# Nanobody substitutions against a Clostridium four helix bundle protein

The starting design was a 124-residue nanobody (VHH) modelled on a helical face of a four helix bundle protein from Clostridium. All structures and outcomes here were computed, not measured. Numbering is sequential along each chain and follows no antibody scheme.

Target sequence: MEMHNNVRDFRQLKVWQMSISLMNEIYKVTSKFPIEEKYALTSQLLRASESISGNIAEGNSQLYVKKEINFLNTAIGSAAECRNWLIMAYNAGYITNTDFTYLDEQYESIIKMLFTMIKRIMNS

Starting nanobody: QVKLEESGGGLVQAGGSLRLSCAASERTVSRYDMAWFRQAPGAEREFVAVILWIGGRAYYADSVKGRFTISRDNAKVTVYLQMNNLKREDTAVYFCAVRRPGYILTDVEGYVYWGQGTQVTVSS

Modelled complex:
């Protein structure tokens, strides 16, 4: 069972910083959704966006490498879930094509960064 | 203190072109996303285009896609808006601004250091 050699600070991770910034943007965009979505699309998108940063932080704090990979993989899933809910918000007319395209591309970048992190960990 | 100065506006016939410039007083501006907004008489300020400082990716309002191009020259600390195939609906005061983190691209509240604006008038 492989363990990390050093104490780490998830706040130094670029992918974590990006996930926090995007979560704030999601708060702004969902505030414009109809109130009917408060316990539906709004809550689902917010929960998924928060789960990304939460899993990155929890994974980065793990002593065991294998457990870190599992949390990072869960964060990938949560980012993909954000892309799914954003498609639904766009199709429903709640966000513009410009906002959708930007947000979708940002979550794609998070997924790519997390994938690279996992590959790096697996190769160390 | 950051100051932004727009120039290049004027009177142009429909179908014509203009190039707007936005010069920044501080070199630090080259490390921020920069955007153009516009405001027609009696209307709220609306998003036109943004260029991200990382990677240089640009995003556009649907109403201007394919006709307008945002670009930047980091050496001159200047942002440009090339406006082609102008329409009467493009008549507005055009403002440049600096984007602060945590706000969606199209949210006017996410922008600071607004210039004084340059008038664009499109005649039929």
């Amino acid at each position: 069972m492989e363990m990390h050699n050093n104490v780490r600070d998830f706040r130094q991770l670029k992918v974590w910083q990006m996930s926090i910034s995007l979560m704030n943007e999601i708060y702004k965009v969902t505030s414009k959704f109809p109130i009917e979505e408060k316990y539906a699309l709004t809550s689902q998108l917010l929960r998924a966006s928060e789960s990304i940063s939460g899993n990155i932080a929890e994974g980065n704090s793990q002593l065991y490498v294998k457990k870190e990979i599992n949390f990072l993989n869960t964060a990938i899933g949560s980012a993909a879930e954000c892309r799914n809910w954003l498609i639904m918000a766009y199709n429903a007319g709640y966000i513009t094509n410009t906002d959708f395209t930007y947000l979708d591309e940002q979550y794609e970048s998070i997924i790519k960064m997390l994938f690279t992190m996992i590959k790096r960990i697996m190769n160390s | 203190q950051v100051k932004l100065e727009e120039s290049g506006g004027g009177l142009v016939q429909a179908g014509g072109s203009l190039r707007l410039s936005c010069a920044a007083s501080e070199r630090t501006v080259s490390r921020y996303d920069m955007a153009w907004f516009r405001q027609a008489p009696g209307a709220e300020r609306e998003f036109v285009a943004v260029i991200l400082w990382i990677g240089g990716r640009a995003y556009y309002a649907d109403s201007v896609k394919g006709r307008f191009t945002i670009s930047r020259d980091n050496a001159k600390v200047t942002v440009y808006l090339q406006m082609n195939n102008l329409k009467r609906e493009d008549t507005a005061v055009y403002f440049c601004a600096v984007r602060r983190p945590g706000y969606i691209l199209t949210d006017v509240e996410g922008y600071v250091y607004w210039g004084q604006g340059t008038q664009v008038t499109v005649s039929s």

The binder's CDR3 lay across target E25, K28 and the stretch from T98 to L103. Its CDR2 met target T101, Y102 and E105, while framework F47 and the Y60 backbone touched target T98. Each trial was compared with the incumbent, the best design up to that point.

## Trial 1

CDR3 received I to P at position 104, L to F at 105 and T to I at 106. Binder I104 had packed against target D99, Y102 and L103, binder L105 against Y102, and binder T106 against T98 and D99, hydrogen-bonding to the latter. The modelled interface deteriorated sharply, leaving no reliable pose. Proline may have distorted the loop, and isoleucine lacks threonine's bonding hydroxyl.

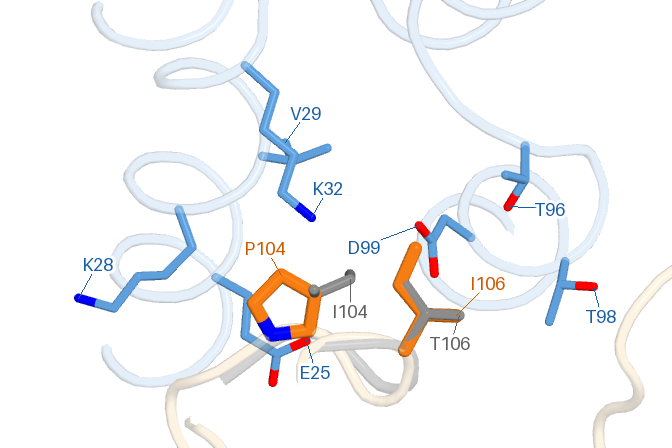
Binder I to P at 104 and T to I at 106, overlaid on the incumbent's pose near target V29, T98 and D99, with old side chains gray, new ones orange and target residues blue. Each close-up shows one of several predicted models, with close polar atoms joined by dashes; some don't hold up in repeat predictions, and the text doesn't count them.

## Trial 2

R to S at position 57 accompanied G to T at 102. Binder R57, in CDR2, had formed a salt bridge with target E105; binder G102, in CDR3, had grazed target S21, N24, E25 and K28. The pair was predicted to be severely damaging, and the nanobody could not be placed confidently. A branched side chain may not fit where glycine approached the helix, though the substitutions were not separated.

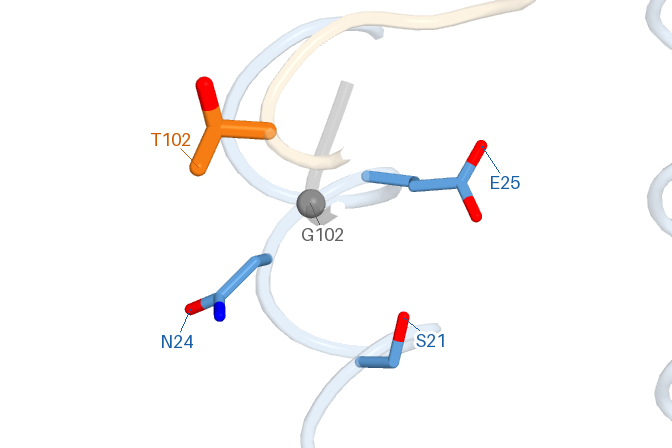
Binder G to T at 102, beside target S21, N24 and E25.

## Trial 3

The substitutions were Y to W at position 103, which had rested on target K28, and T to Y at 106, the hydrogen-bond partner of target D99. The modelled interface deteriorated greatly and no dependable pose emerged. Both replacements were bulkier, so crowding was a plausible cause.

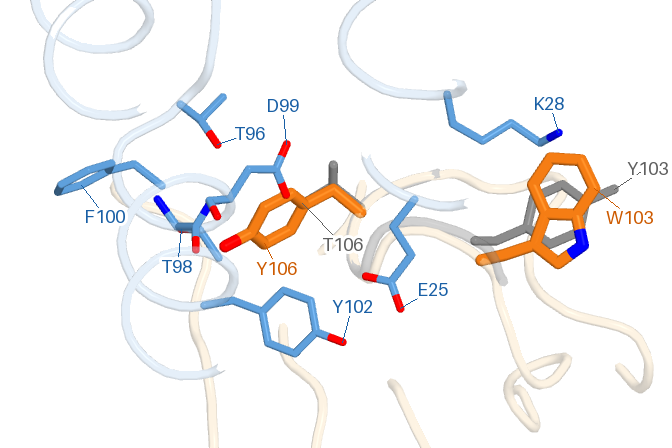
Binder Y to W at 103 and T to Y at 106, overlaid on the incumbent's pose near target K28, T98 and D99.

## Trial 4

This trial combined R to L at position 57, Y to P at 59 and D to R at 107. Binder R57 had paired with target E105, and binder Y59 had lain against T101, Y102 and E105, hydrogen-bonding to E105. Binder D107 had no persistent contact. The set was predicted to be highly damaging, with no settled pose. Proline removed a broad contact surface and may also have disturbed the strand.

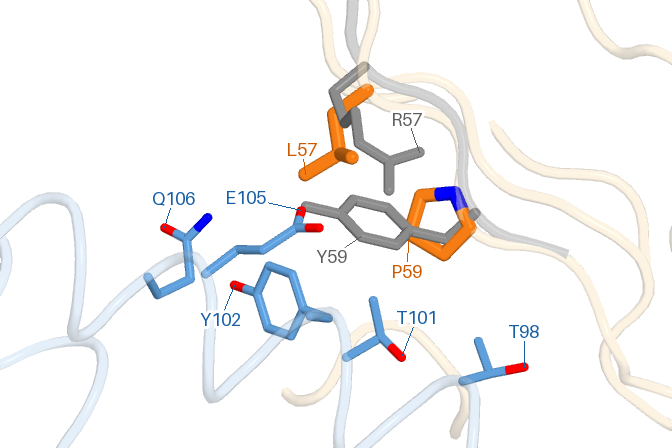
Binder R to L at 57 and Y to P at 59, overlaid on the incumbent's pose near target T101, Y102 and E105.

## Trial 5

R to L at position 99 replaced a CDR3 arginine that formed a salt bridge with target E25 and a hydrogen bond with target Y102. The modelled interface deteriorated steeply and the pose became uncertain. Leucine can make neither interaction, which suggested that this arginine anchored the loop.

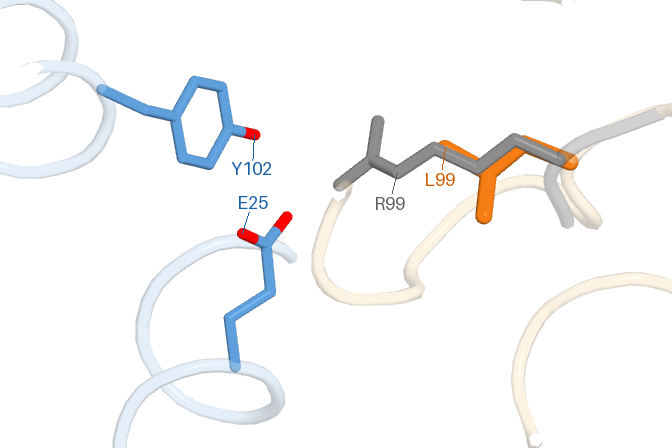
Binder R to L at 99, overlaid on the incumbent's pose near target E25 and Y102.

## Trial 6

R to H at position 57 came with Y to Q at 103. The old residues had paired with target E105 and packed on target K28, respectively. The modelled interface improved, and this variant became the incumbent.

Binder H57 made no lasting contact, while Q103 still lay against target K28. Binder I104 shifted from target D99, Y102 and L103 to K28 and V29, and binder L52 gained packing on target Y102. This rearrangement may have outweighed the lost salt bridge.

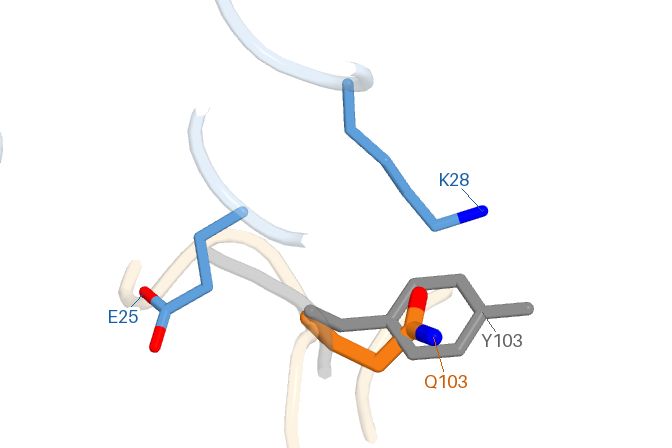
Binder Y to Q at 103, beside target E25 and K28.

## Trial 7

Q to Y at position 103 restored the original residue where glutamine had rested on target K28. The reversion was predicted to be strongly damaging. Tyrosine also packed on K28, but binder I104 left target K28, V29 and K32 and returned to D99, Y102 and L103. In this background, glutamine apparently mattered through the placement of its neighbor.

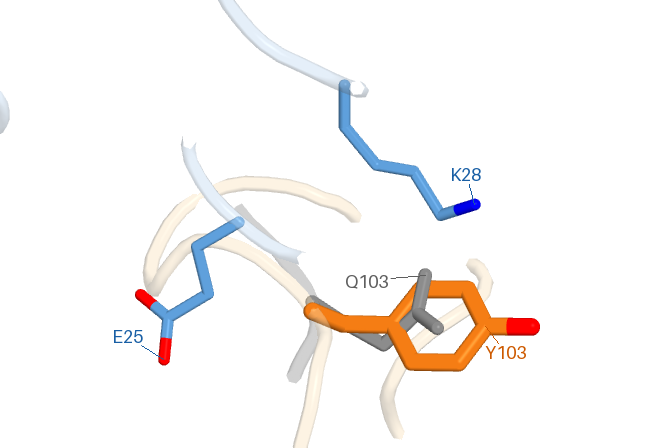
Binder Q to Y at 103, beside target E25 and K28.

## Trial 8

D to N at position 107 altered a CDR3 aspartate that, in the incumbent, formed a salt bridge with target K32. The modelled interface deteriorated markedly. Asparagine only brushed the lysine. Because the two side chains are similar in shape, the missing negative charge was the likely cause.

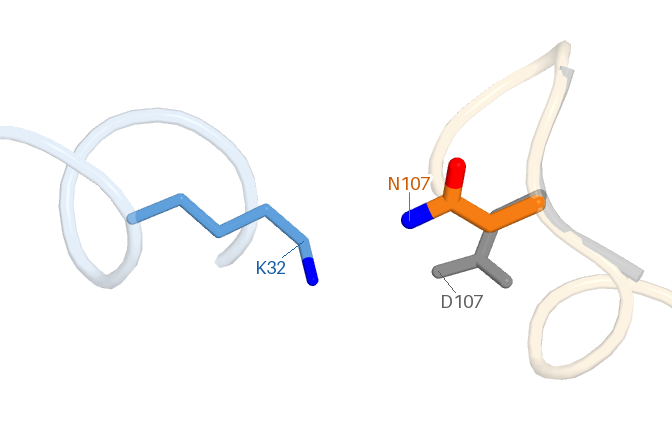
Binder D to N at 107, beside target K32.

## Trial 9

G to S at position 110 changed a CDR3 residue with no regular target contact. It was predicted to be damaging, and the incumbent stayed. Serine also remained clear of the target, so contacts offered no explanation; the loop may have relied on glycine's flexibility.

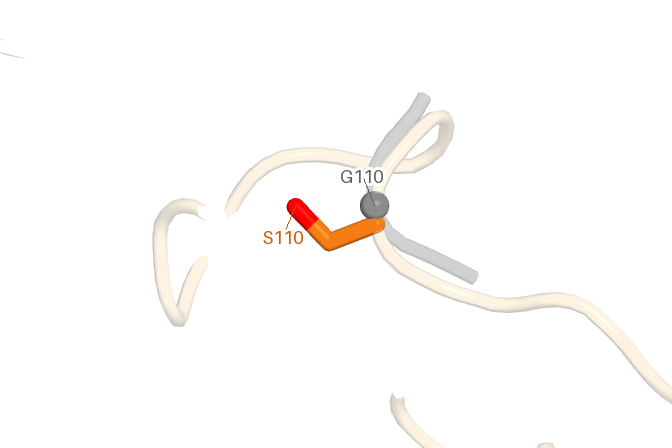
Binder G to S at 110, with no target residue near enough to draw.

## Trial 10

Q to P at position 103 again replaced the glutamine lying against target K28. The modelled interface deteriorated badly, and no trustworthy pose remained. Proline restricts the backbone and has little reach, either of which could have unseated the loop.

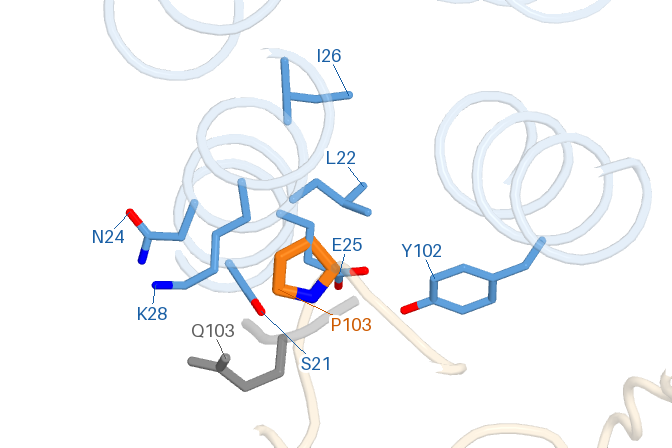
Binder Q to P at 103, overlaid on the incumbent's pose near target N24, E25 and K28.

## Trial 11

I to D at position 104 was paired with D to Q at 107. Binder I104 had packed against target K28, V29 and K32, and binder D107 had formed the salt bridge to K32. Together they were predicted to be very damaging, yielding no clear pose. Aspartate probably suited the valine and the lysines' carbon chains poorly, while glutamine lacked the charge that mattered in trial 8.

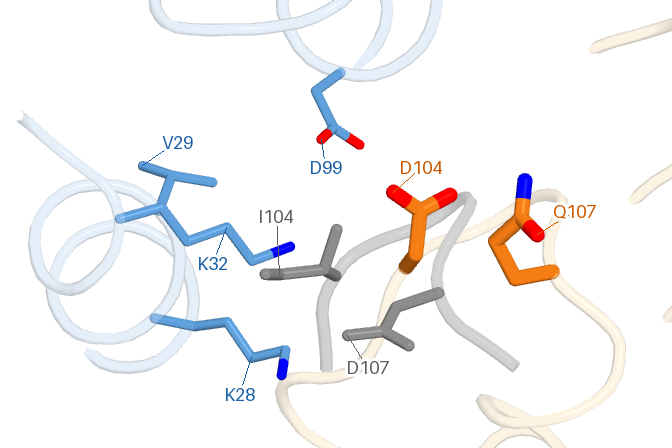
Binder I to D at 104 and D to Q at 107, near target K28, V29 and K32.

## Trial 12

The binder received Y to K at position 32 in CDR1, Q to Y at 103 and L to I at 105. Its Y32 had no consistent contact, its Q103 had touched target K28, and its L105 had touched target Y102. The combination was predicted to be advantageous and was carried forward.

Binder K32 made no steady contact either, and positions 103 and 105 kept their partners. The binder's G102 backbone gained a hydrogen bond to target K28. Binder I104 exchanged target K28 and K32 for D99 and Y102, and binder F47 left target T98. Tyrosine at 103 had fared poorly in trial 7, so its effect evidently depended on the accompanying residues.

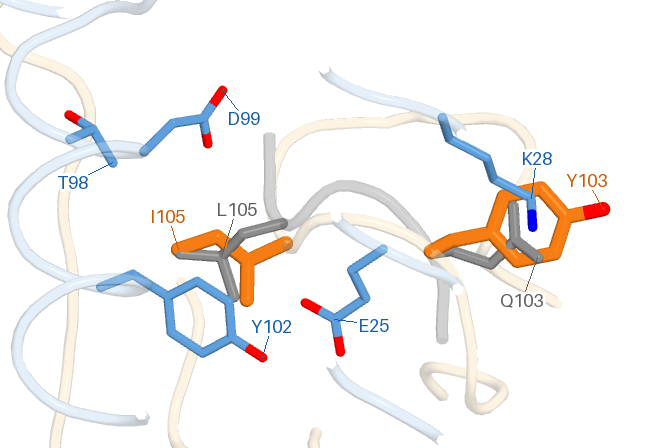
Binder Q to Y at 103 and L to I at 105, near target K28, D99 and Y102.

## Trial 13

R to T at position 31 replaced a CDR1 residue without a stable target contact. The modelled interface improved, making this the new incumbent. Threonine made no such contact either, and the contacts left the gain unexplained.

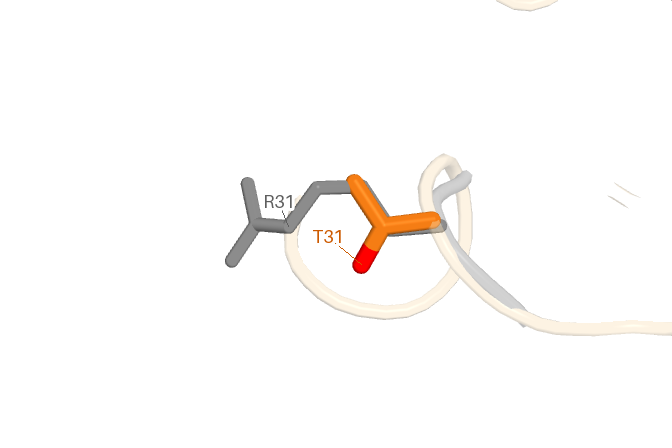
Binder R to T at 31, with no target residue within drawing range.

## Trial 14

Y to V at position 59 joined G to Q at 102 and Y to E at 103. Binder Y59 had covered target T101, Y102 and E105, hydrogen-bonding to the last. Binder G102 had bonded through its backbone to target K28, on which binder Y103 packed. The modelled interface deteriorated heavily, with no credible pose. Valine lacks tyrosine's reach and hydroxyl, and glutamine may have crowded the helix, but neither was tested alone.

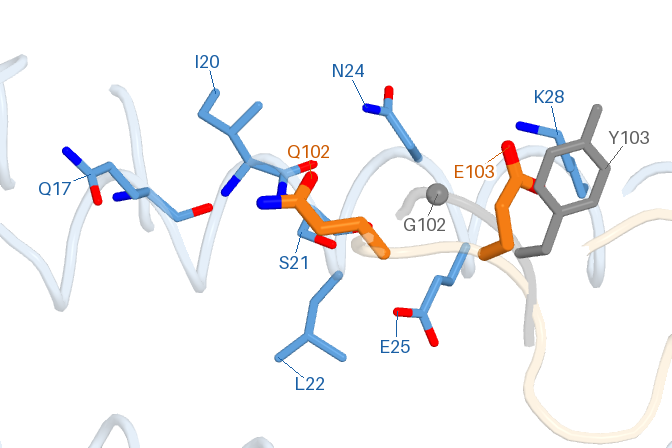
Binder G to Q at 102 and Y to E at 103, overlaid on the incumbent's pose near target S21, N24, E25 and K28.

## Trial 15

I to L at position 105 reverted a residue packed against target Y102. This was predicted to be severely damaging. Leucine kept that contact and binder T106 gained packing on target T98, but the hydrogen bond from binder G102 to target K28 disappeared. In this background, isoleucine's branching near the backbone may have held the loop in a better shape.

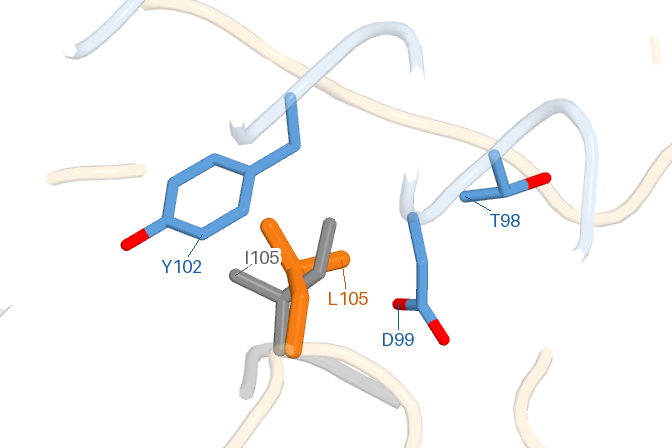
Binder I to L at 105, beside target T98, D99 and Y102.

## Trial 16

The substitutions were Y to D at position 59, G to P at 102 and D to G at 107. Binder Y59 had spanned target T101, Y102 and E105, binder G102 had bonded to target K28, and binder D107 had only skimmed target K32. The modelled interface deteriorated drastically and no pose was well defined. Aspartate may have repelled target E105, while proline and glycine could both have reshaped CDR3.

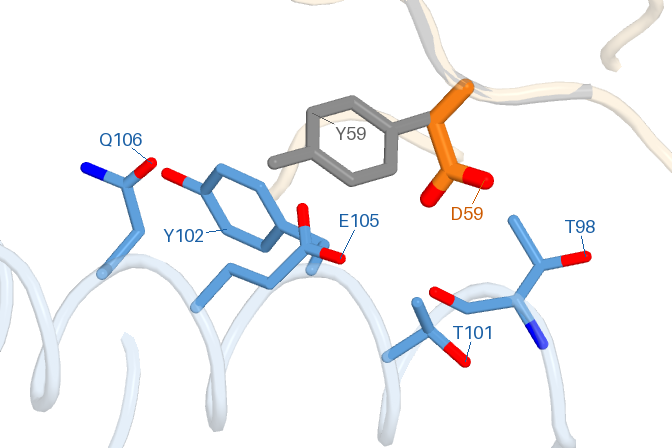
Binder Y to D at 59, overlaid on the incumbent's pose near target T101, Y102 and E105.

## Trial 17

L to D at position 52 in CDR2 accompanied I to V at 105. Binder L52 had lightly touched target Y102 and Q106, and binder I105 had packed on Y102. The pair was predicted to be highly damaging. Binder D52 held no contact, whereas V105 stayed on target Y102. Binder I104 lost that tyrosine, and binder F47 regained target T98. Thinner hydrophobic cover over the target's ring was a possible cause.

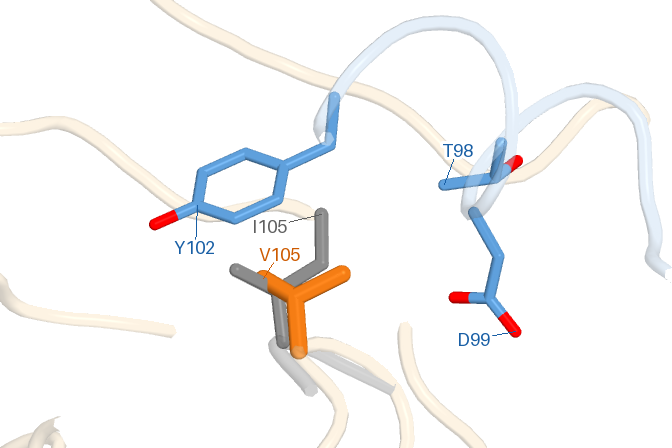
Binder I to V at 105, beside target T98, D99 and Y102.

## Trial 18

This trial combined K to R at position 32, H to R at 57 and I to L at 105. Of the old binder residues, only I105 had a steady contact, with target Y102. The set was predicted to be tolerated, scarcely changing the outcome, and the incumbent was kept.

Binder R57 recovered its salt bridge with target E105, L105 stayed on target Y102, and R32 made no lasting contact. Binder I104 moved from target D99, Y102 and L103 toward K28 and K32, and binder T106 gained target T98. The restored bridge may have offset the cost of leucine seen in trial 15, though the arginines were not tested separately.

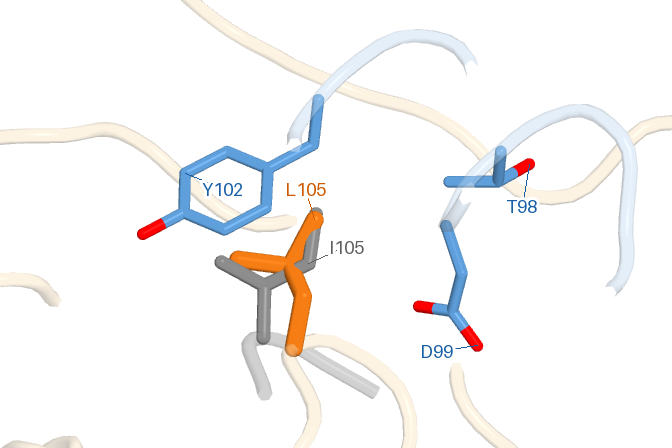
Binder I to L at 105, near target T98, D99 and Y102.

## The resulting design

The best design came from trial 13. It carried R to T at 31, Y to K at 32, R to H at 57 and L to I at 105. Its modelled interface was greatly improved over the start, although predicted with only moderate confidence.

Final nanobody: QVKLEESGGGLVQAGGSLRLSCAASERTVSTKDMAWFRQAPGAEREFVAVILWIGGHAYYADSVKGRFTISRDNAKVTVYLQMNNLKREDTAVYFCAVRRPGYIITDVEGYVYWGQGTQVTVSS

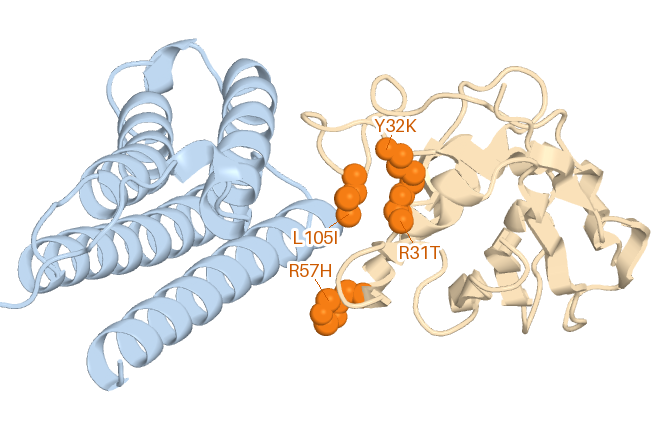
The whole final complex, with the target pale blue, the binder pale orange and side chains differing from the start as orange spheres.

## What the target wants

The predictions favored a binder spanning the target's E25 to K32 patch and its T98 to E105 stretch. Binder R99, a long cationic residue linking target E25 and Y102, had direct support from a single substitution. So did isoleucine over leucine at 105, against target Y102, in the final background, and a negative charge at 107 when it paired with target K32.

The favored designs also kept the binder's aromatic Y59 bonded to target E105, its Y60 backbone on T98, its hydrophobic I104 against the helices and its small, polar T106 bonded to D99. Glycine at binder 102 left room for a backbone bond to target K28. These residues were never varied alone. Binder position 103 took glutamine or tyrosine against K28 depending on context, and the salt bridge from binder 57 was dispensable in some backgrounds. Away from the target, the predictions favored threonine at binder 31 and glycine at 110.

They disfavored variants with proline in the contacting segments, added bulk at binder 102, aromatic bulk at 106, or aspartate replacing the packing residues at 52, 59 and 104, although most of that evidence came from combined substitutions.